# A minibinder interface on a Verrucomicrobiota flavoprotein domain

The starting design is a 68-residue minibinder that pairs two of its strands with strands of its target, a DNA/pantothenate metabolism flavoprotein C-terminal domain-containing protein from Verrucomicrobiota. Every structure and binding outcome described here is a computational prediction, not a measurement.

Target sequence: MKVIVTCGPSFEPIDEVRRLTNFSTGELGALLAEQIGAAGHEVFCLKGSGATHPGPAPGPRCLVRRFDTNDDLLALLREISSAHGIGAVFHVAALCDYRVATVRDDAGNACQSPKIASRSGALTLQLEPATKVINELRPLFPRSLLVGWKYELAGTRDEALAKARGQLIEARTDLCVLNGRAAGDGFSVCGAGDAVSQWPTKTALCGELVRLLPG

Starting design: GPPDQPLTITMEPDPDDPRIDIVRLFDKDGRLLATWRVRLSAPDDTSGKPSIVTIETPNFRFRLVFWN

This is the structural model for those sequences.
């Protein structure tokens, strides 16, 4: 089948040299894309330009496309949706939660130069919520398997699970992979109702996710 | 993802060292959430390594990345 894997971080520009971004090397998504391709599926790997992990290797079953911003990724998803029958989307990318709406100098003037010099005084950045790409997946892929990710640092495991279940409802995804300090060790795969499975490593998690794809 | 509330970041040069920016994060009510000191790369730096400020709070996580 044809499968999309998003991986690596997005960024949102401040100016030509400074960016707001998120934490990701792209390793998990690259590993997943490689294993999906090895299982005989066709993979569109949408890889953040800021990803530091070198994979996945491009090949006849793995096409790699790069994105910068959340909106750039959404544009790629719309292009692929219009041209291909997609069976599954693994949204592993670590997208920015915020974008820069305005940049102002210490006189309050909007800054429009390609490189804003910090030595000229203070800069003030107004941040607004960035595009929530996960909420666009079900409209674009109405019958596909949709797997989202949730990374949680604080709170209890029950609170982290509630947030993962909240994503399933809000985004109408089928599964949420939950990890982070609040979620405990390894990866929790959260499904409909109270369904939860636990996977100790990236390799074990990717093996399970590949198993969900019809052969 | 974090709540839909806007945030403000200020960046100003350290008066004692112009290669350092002091970075502050404020919530929608103007409350200071965090402060960082970021060493900027010199204009002739050929290392290719960005300067990175990590912002991690209970509700959200992101980083500022500065390239030459």
């Amino acid at each position: 089948m044809k499968v999309i894997v998003t991986c690596g971080p997005s960024f949102e520009p401040i100016d030509e040299v400074r960016r707001l971004t998120n934490f990701s090397t792209g390793e998990l998504g690259a590993l997943l894309a490689e294993q999906i391709g090895a299982a005989g599926h066709e993979v569109f790997c949408l890889k953040g330009s800021g990803a530091t992990h070198p994979g996945p290797a491009p090949g006849p079953r793995c096409l790699v496309r790069r994105f910068d911003t959340n909106d750039d990724l959404l544009a790629l998803l719309r292009e692929i949706s219009s041209a291909h029958g997609i069976g599954a989307v693994f949204h592993v990318a670590a997208l920015c939660d915020y974008r820069v709406a305005t940049v102002r100098d210490d006189a309050g003037n909007a800054c429009q130069s390609p490189k804003i010099a910090s030595r000229s005084g203070a800069l003030t950045l107004q941040l607004e919520p960035a595009t929530k790409v996960i909420n666009e997946l079900r409209p674009l892929f109405p019958r596909s398997l949709l797997v989202g990710w949730k990374y949680e640092l604080a709170g209890t495991r029950d609170e982290a699970l509630a947030k993962a279940r909240g994503q399933l409802i809000e985004a109408r995804t089928d599964l949420c992979v939950l990890n982070g300090r609040a979620a405990g060790d390894g990866f929790s795969v959260c499904g409909a109702g109270d369904a939860v499975s636990q996977w100790p490593t990236k390799t074990a998690l990717c093996g399970e996710l590949v198993r969900l794809l019809p052969g | 993802g974090p709540p839909d509330q806007p945030l403000t970041i200020t960046m100003e040069p350290d008066p004692d060292d112009p290669r350092i920016d002091i970075v502050r994060l404020f919530d929608k009510d103007g409350r200071l959430l965090a402060t960082w000191r970021v060493r900027l790369s010199a204009p002739d730096d050929t290392s290719g390594k960005p300067s990175i400020v990590t912002i991690e709070t209970p509700n959200f996580r992101f980083r500022l990345v500065f390239w030459n």

On binder strand 1, L7, I9 and M11 form backbone hydrogen bonds with target L127, L125 and L123. On strand 5 and the loop after it, binder R63, V65 and W67 pair likewise with target T21, R19 and V17. The binder's N-terminal loop rests against target D97 and Y98. Each mutant is compared with the reference, the best design so far, which is initially the starting design.

## The paired strands and the N-terminal loop

The first mutant combines I9M and M11Y on strand 1 with R63K on strand 5, and predicted affinity is essentially unchanged. All three positions keep their backbone hydrogen bonds, which may explain the tolerance. M9 adds a side-chain contact with target L125, Y11 lies against L125 as methionine does, and K63 retains target T21 and F23 but loses N22. The starting design remains the reference.

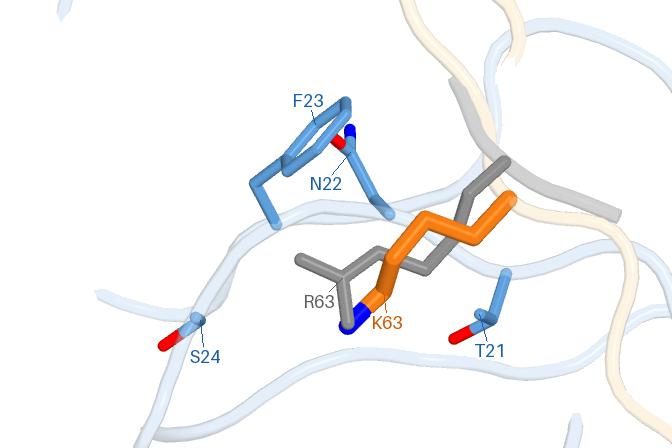
Binder R63K beside target T21, N22, F23 and S24, with the old side chain in gray, the new one in orange and target residues in blue. These views use one predicted model apiece and draw its polar contacts as dashes; only those that persist from model to model count as bonds in the text.

D4L, in the N-terminal loop, is predicted to stabilize the complex. The aspartate only grazes target P129 and K132, whereas leucine settles against D97, Y98 and P129. It probably helps by covering the tyrosine and proline rings and removing a negative charge near D97. Elsewhere, binder F60 and F62 gain contacts with target Y98 and L127, respectively, while hydrogen bonds from binder P3 to target Y98 and from binder R61 to target Y151 disappear. This mutant becomes the reference.

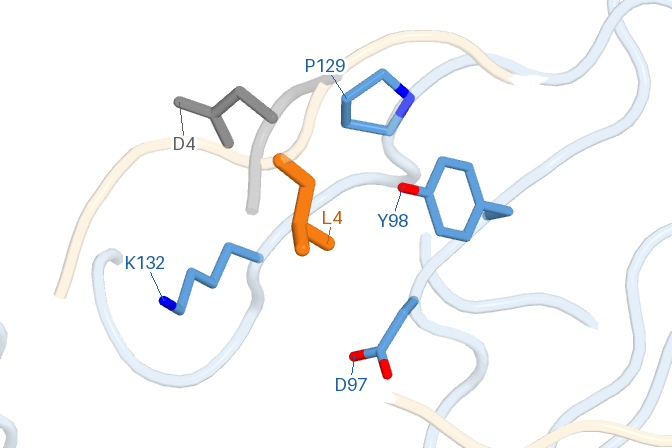
Binder D4L with target D97, Y98, P129 and K132.

M11L, on strand 1, leaves predicted binding about the same. Leucine preserves the backbone pairing and side-chain contact with target L123 and also reaches L125. Either hydrophobic residue appears adequate beside these leucines, and the reference is unchanged.

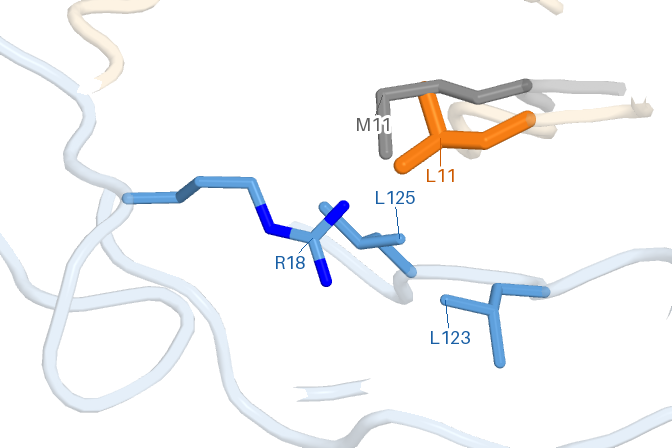
Binder M11L with target R18, L123 and L125.

## The binder's loops

With the loop mutation P18Y, the design is about as likely to bind, by the model. The proline backbone accepts a hydrogen bond from target R119, but tyrosine merely brushes that residue, and binder T8 loses its packing against target Q126. The ring finds no substantial surface to cover, and the mutation is not kept.

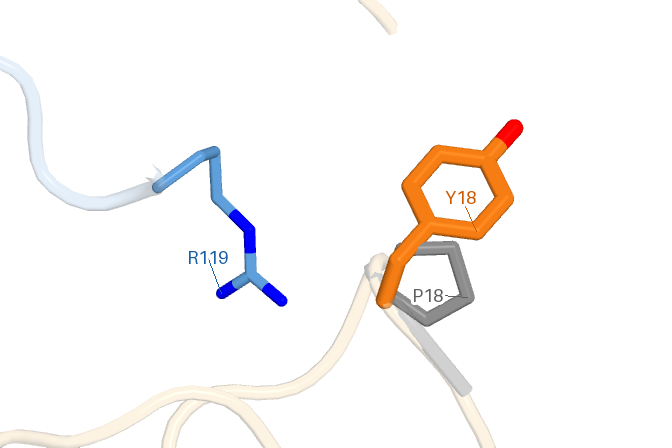
Binder P18Y with target R119.

Predicted affinity falls with L4V in the N-terminal loop. Valine still meets target Y98 and P129 but loses the contact with D97. Because both residues are uncharged and hydrophobic, the result suggests that leucine's benefit depends on its reach as well as on removal of the original charge. Leucine stays.

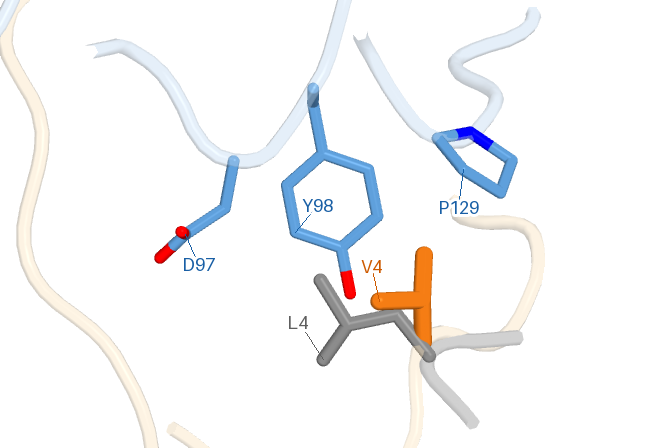
Binder L4V with target D97, Y98 and P129.

R19Y, in a binder loop, has no clear effect on predicted binding. Both side chains make only glancing contact with target R119, as suits a peripheral position. The backbone of neighboring binder I20 gains a hydrogen bond to R119 without evident benefit, and the mutant is set aside.

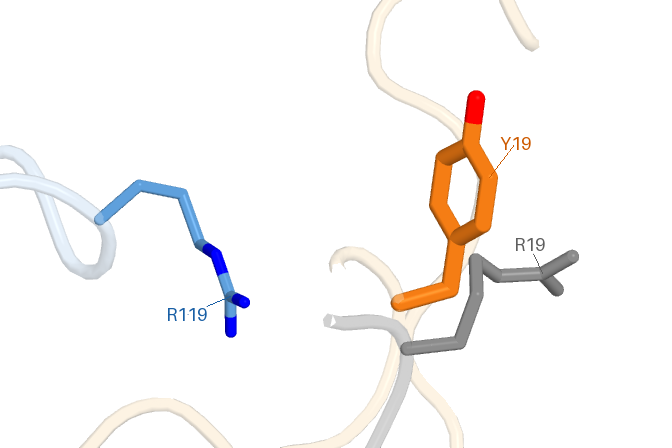
Binder R19Y with target R119.

## Strand 5 and the surface around target L20 and D97

F62Y, on strand 5, is predicted neither to stabilize nor to destabilize the complex. Phenylalanine touches target L20, Y98 and L127, while tyrosine retains only L20, and binder T8 again loses its packing against target Q126. The contacts do not explain why these losses cost so little. The reference keeps phenylalanine.

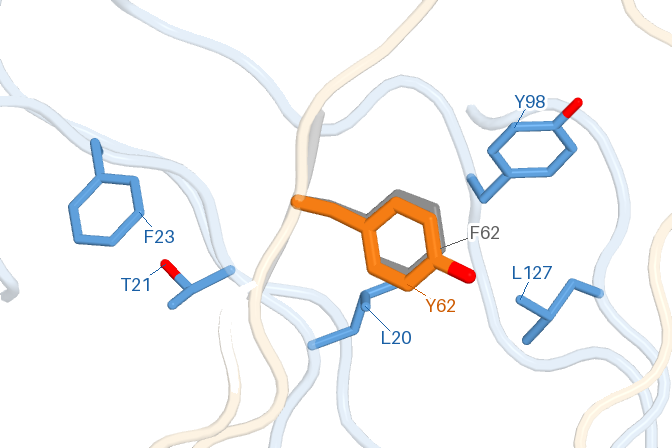
Binder F62Y with target L20, T21, F23, Y98 and L127.

A mutant carrying D21A on strand 2 with F62R and V65M on strand 5 is predicted to bind more weakly. R62 exchanges the hydrophobic contacts with target L20, Y98 and L127 for a hydrogen bond to N22 and a salt bridge with D97. M65 touches target T21 but lacks valine's backbone pairing with target R19, and A21 gives up a marginal contact with target S118. The new polar interactions may not repay the lost packing and pairing, although no single mutation can be blamed. None is carried forward.

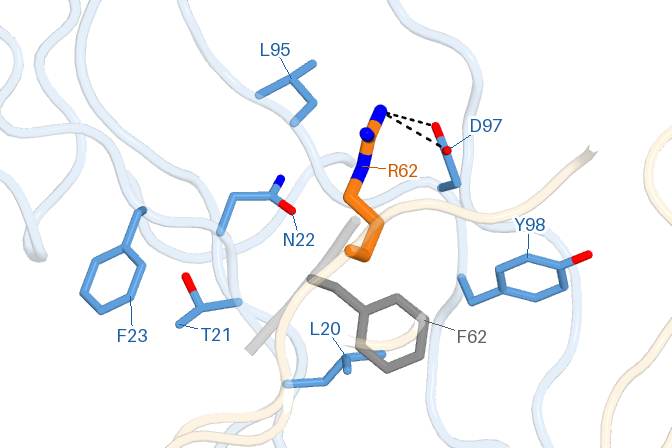
Binder F62R with target residues including L20, N22, D97 and Y98.

Predicted affinity holds steady with R61H on strand 5. Arginine extends across target F23, Y151 and L153, whereas the shorter histidine only skims N22, D97 and Y151. Binder T54 also loses target F23. These contacts apparently contribute little in this background, and arginine remains in the reference.

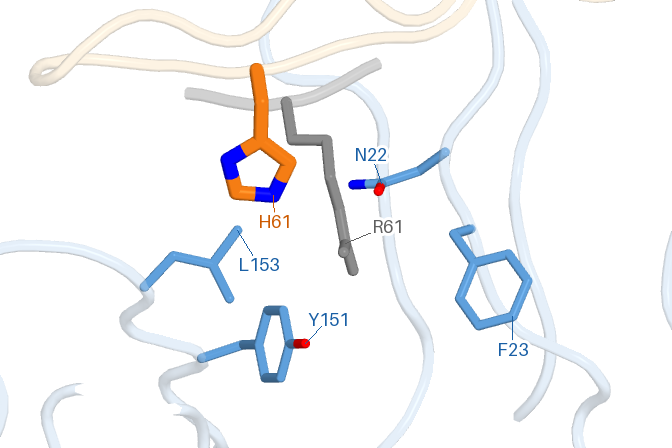
Binder R61H with target N22, F23, Y151 and L153.

Together, M11L on strand 1, W36V on strand 3 and F62H on strand 5 are predicted to improve binding. H62 keeps target L20, trades Y98 and L127 for T21, C96 and D97, and forms a hydrogen bond to the D97 backbone. L11 adds a contact with target L125 and a hydrogen bond from its backbone to target R119. Neither residue at position 36 engages the target consistently. Elsewhere, binder I9 gains packing against target L125, and binder F60 against target L127.

Histidine plausibly suits this partly polar site because its compact ring can both pack and form hydrogen bonds. M11L alone is neutral, but F62H and W36V are not separated, so the gain belongs to the combination. All three mutations enter the reference.

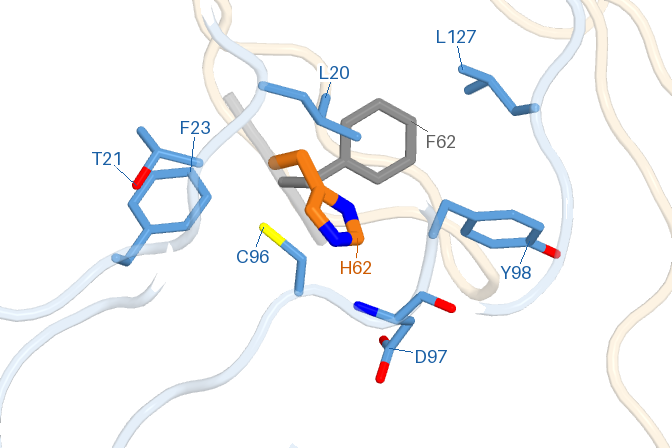
Binder F62H with target residues including L20, T21, C96, D97 and Y98.

The strand 5 mutant with R63I, L64Y and F66L is less likely to bind, by the model. The pose shifts, and backbone pairing with target T21 passes from position 63 to Y64, which leaves target L20 for T21, N22 and F23. I63 moves from target F23 to Y98, and L66 pairs with target R19, whereas F66 lies against target R18. Binder F60 loses target Y98 and L127. The pattern suggests that the strand slips by one residue, at a cost that a new salt bridge from binder R61 to target D97 does not offset. The reference stands.

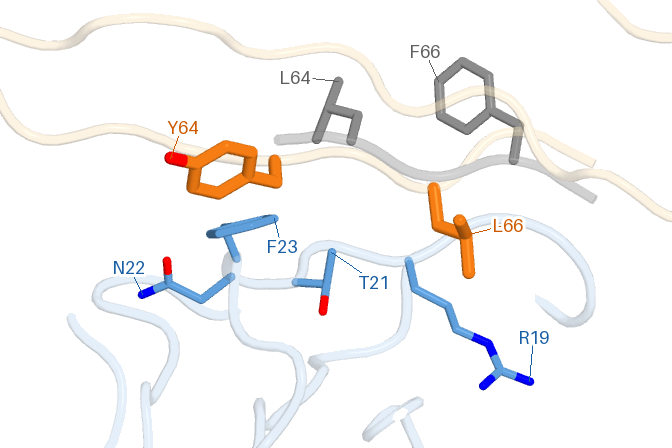
Binder L64Y and F66L with target R19, T21, N22 and F23, with the old binder superimposed on the new pose.

Combining R61Y and H62Y on strand 5 with W67D in the C-terminal loop is predicted to destabilize the complex severely. Y61 keeps target F23 and Y151 and adds L153. Y62 touches target L20 and L127 but loses T21, C96 and D97, including the hydrogen bond. D67 retains its pairing with target V17 and replaces tryptophan's packing against target R19 with a salt bridge. Binder I9, T54 and F60 also lose packing contacts. Removing both the histidine hydrogen bond and the aromatic cover over R19 could account for the decline, but the effects cannot be separated. The mutant is dropped.

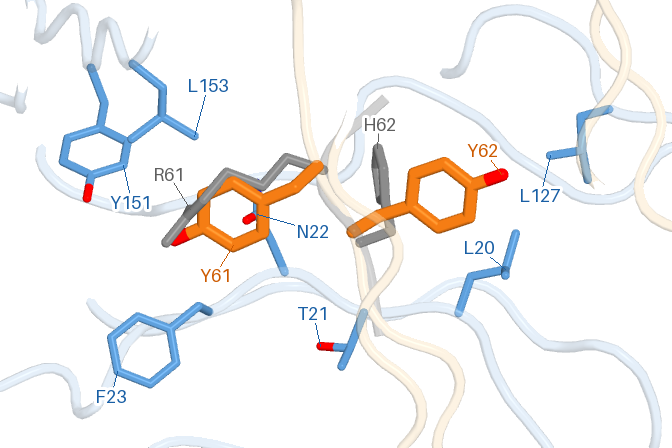
Binder H62Y and R61Y with target residues including L20, F23, L127, Y151 and L153.

H62M alone is predicted to impair binding. Methionine lies against target Y98 and L127, giving up L20, T21, C96 and D97 along with the hydrogen bond, while binder F60 loses target L127 and gains D97. In this background, a flexible hydrophobic chain seems a poor substitute for a polar ring that stays against L20. Histidine is retained.

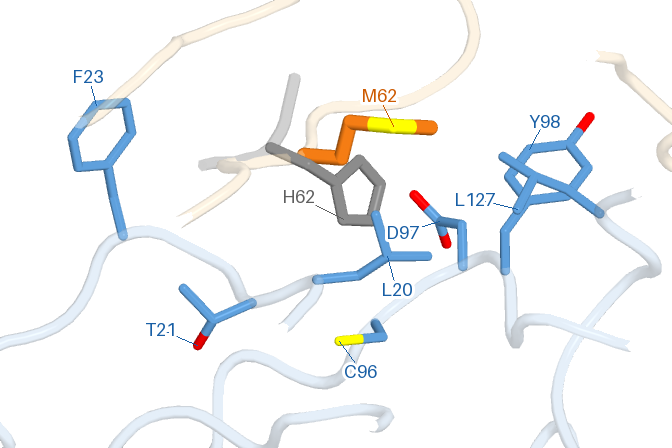
Binder H62M with target residues including L20, C96, D97, Y98 and L127.

## An outlying loop and the C-terminal tail

Predicted affinity rises with the loop mutation S41P. Neither serine nor proline has a persistent contact with the target, so direct interactions do not explain the result. Proline restricts the backbone and may steady the binder's fold. On strand 1, the L7 backbone gains a hydrogen bond to target Q126, and P13 shifts from target G121 to S120. The mutant becomes the reference.

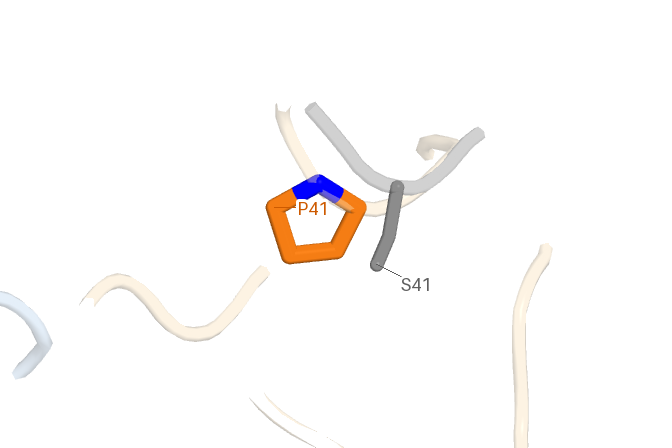
Binder S41P, with no target residue near enough to be drawn.

W67F, in the C-terminal loop, is predicted to bind about as tightly as the reference. Phenylalanine preserves the backbone pairing with target V17 and the side-chain contacts with target V17 and R19, suggesting that a smaller aromatic ring suffices. The backbone of binder G1 also gains a hydrogen bond to target E170. Tryptophan is kept.

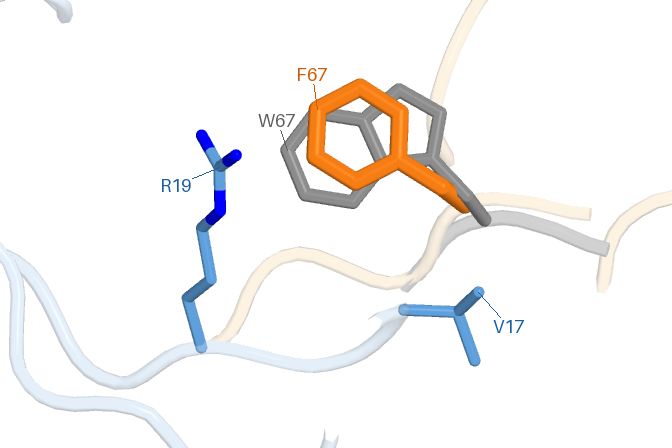
Binder W67F with target V17 and R19.

## The whole interface

The best design carries D4L, M11L, W36V, S41P and F62H. By the model, it is far more likely to bind than the starting design, and its interface is predicted with confidence.

Final design: GPPLQPLTITLEPDPDDPRIDIVRLFDKDGRLLATVRVRLPAPDDTSGKPSIVTIETPNFRHRLVFWN

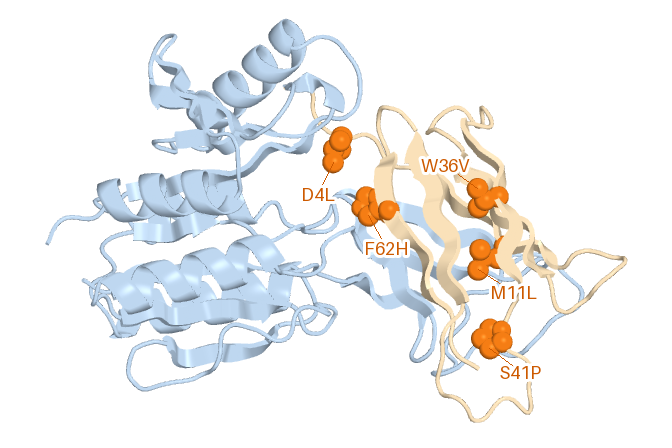
The final complex, with the target in pale blue, the binder in pale orange and side chains that differ from the start as orange spheres.

The predictions favor a binder that pairs its backbone with two target segments, L123 to L127 through binder positions 7, 9 and 11, and V17 to T21 through positions 63, 65 and 67. Hydrophobic side chains at 7, 9 and 11 suit the target's leucines, with some latitude in shape at 9 and 11, while binder F60 covers target Y98 and L127. Position 4 favors a hydrophobic side chain long enough to span target D97, Y98 and P129. At 62, the preferred designs have histidine, alongside L11 and V36, touching target L20 and hydrogen bonding to the D97 backbone. Either tryptophan or phenylalanine serves at 67, and proline is favored at 41, away from the interface.

The predictions disfavor shortening position 4 to valine or replacing H62 with methionine. They also weigh against combined mutations that disturb the backbone pairing of strand 5 or that trade ring packing at 62 or 67 for a salt bridge.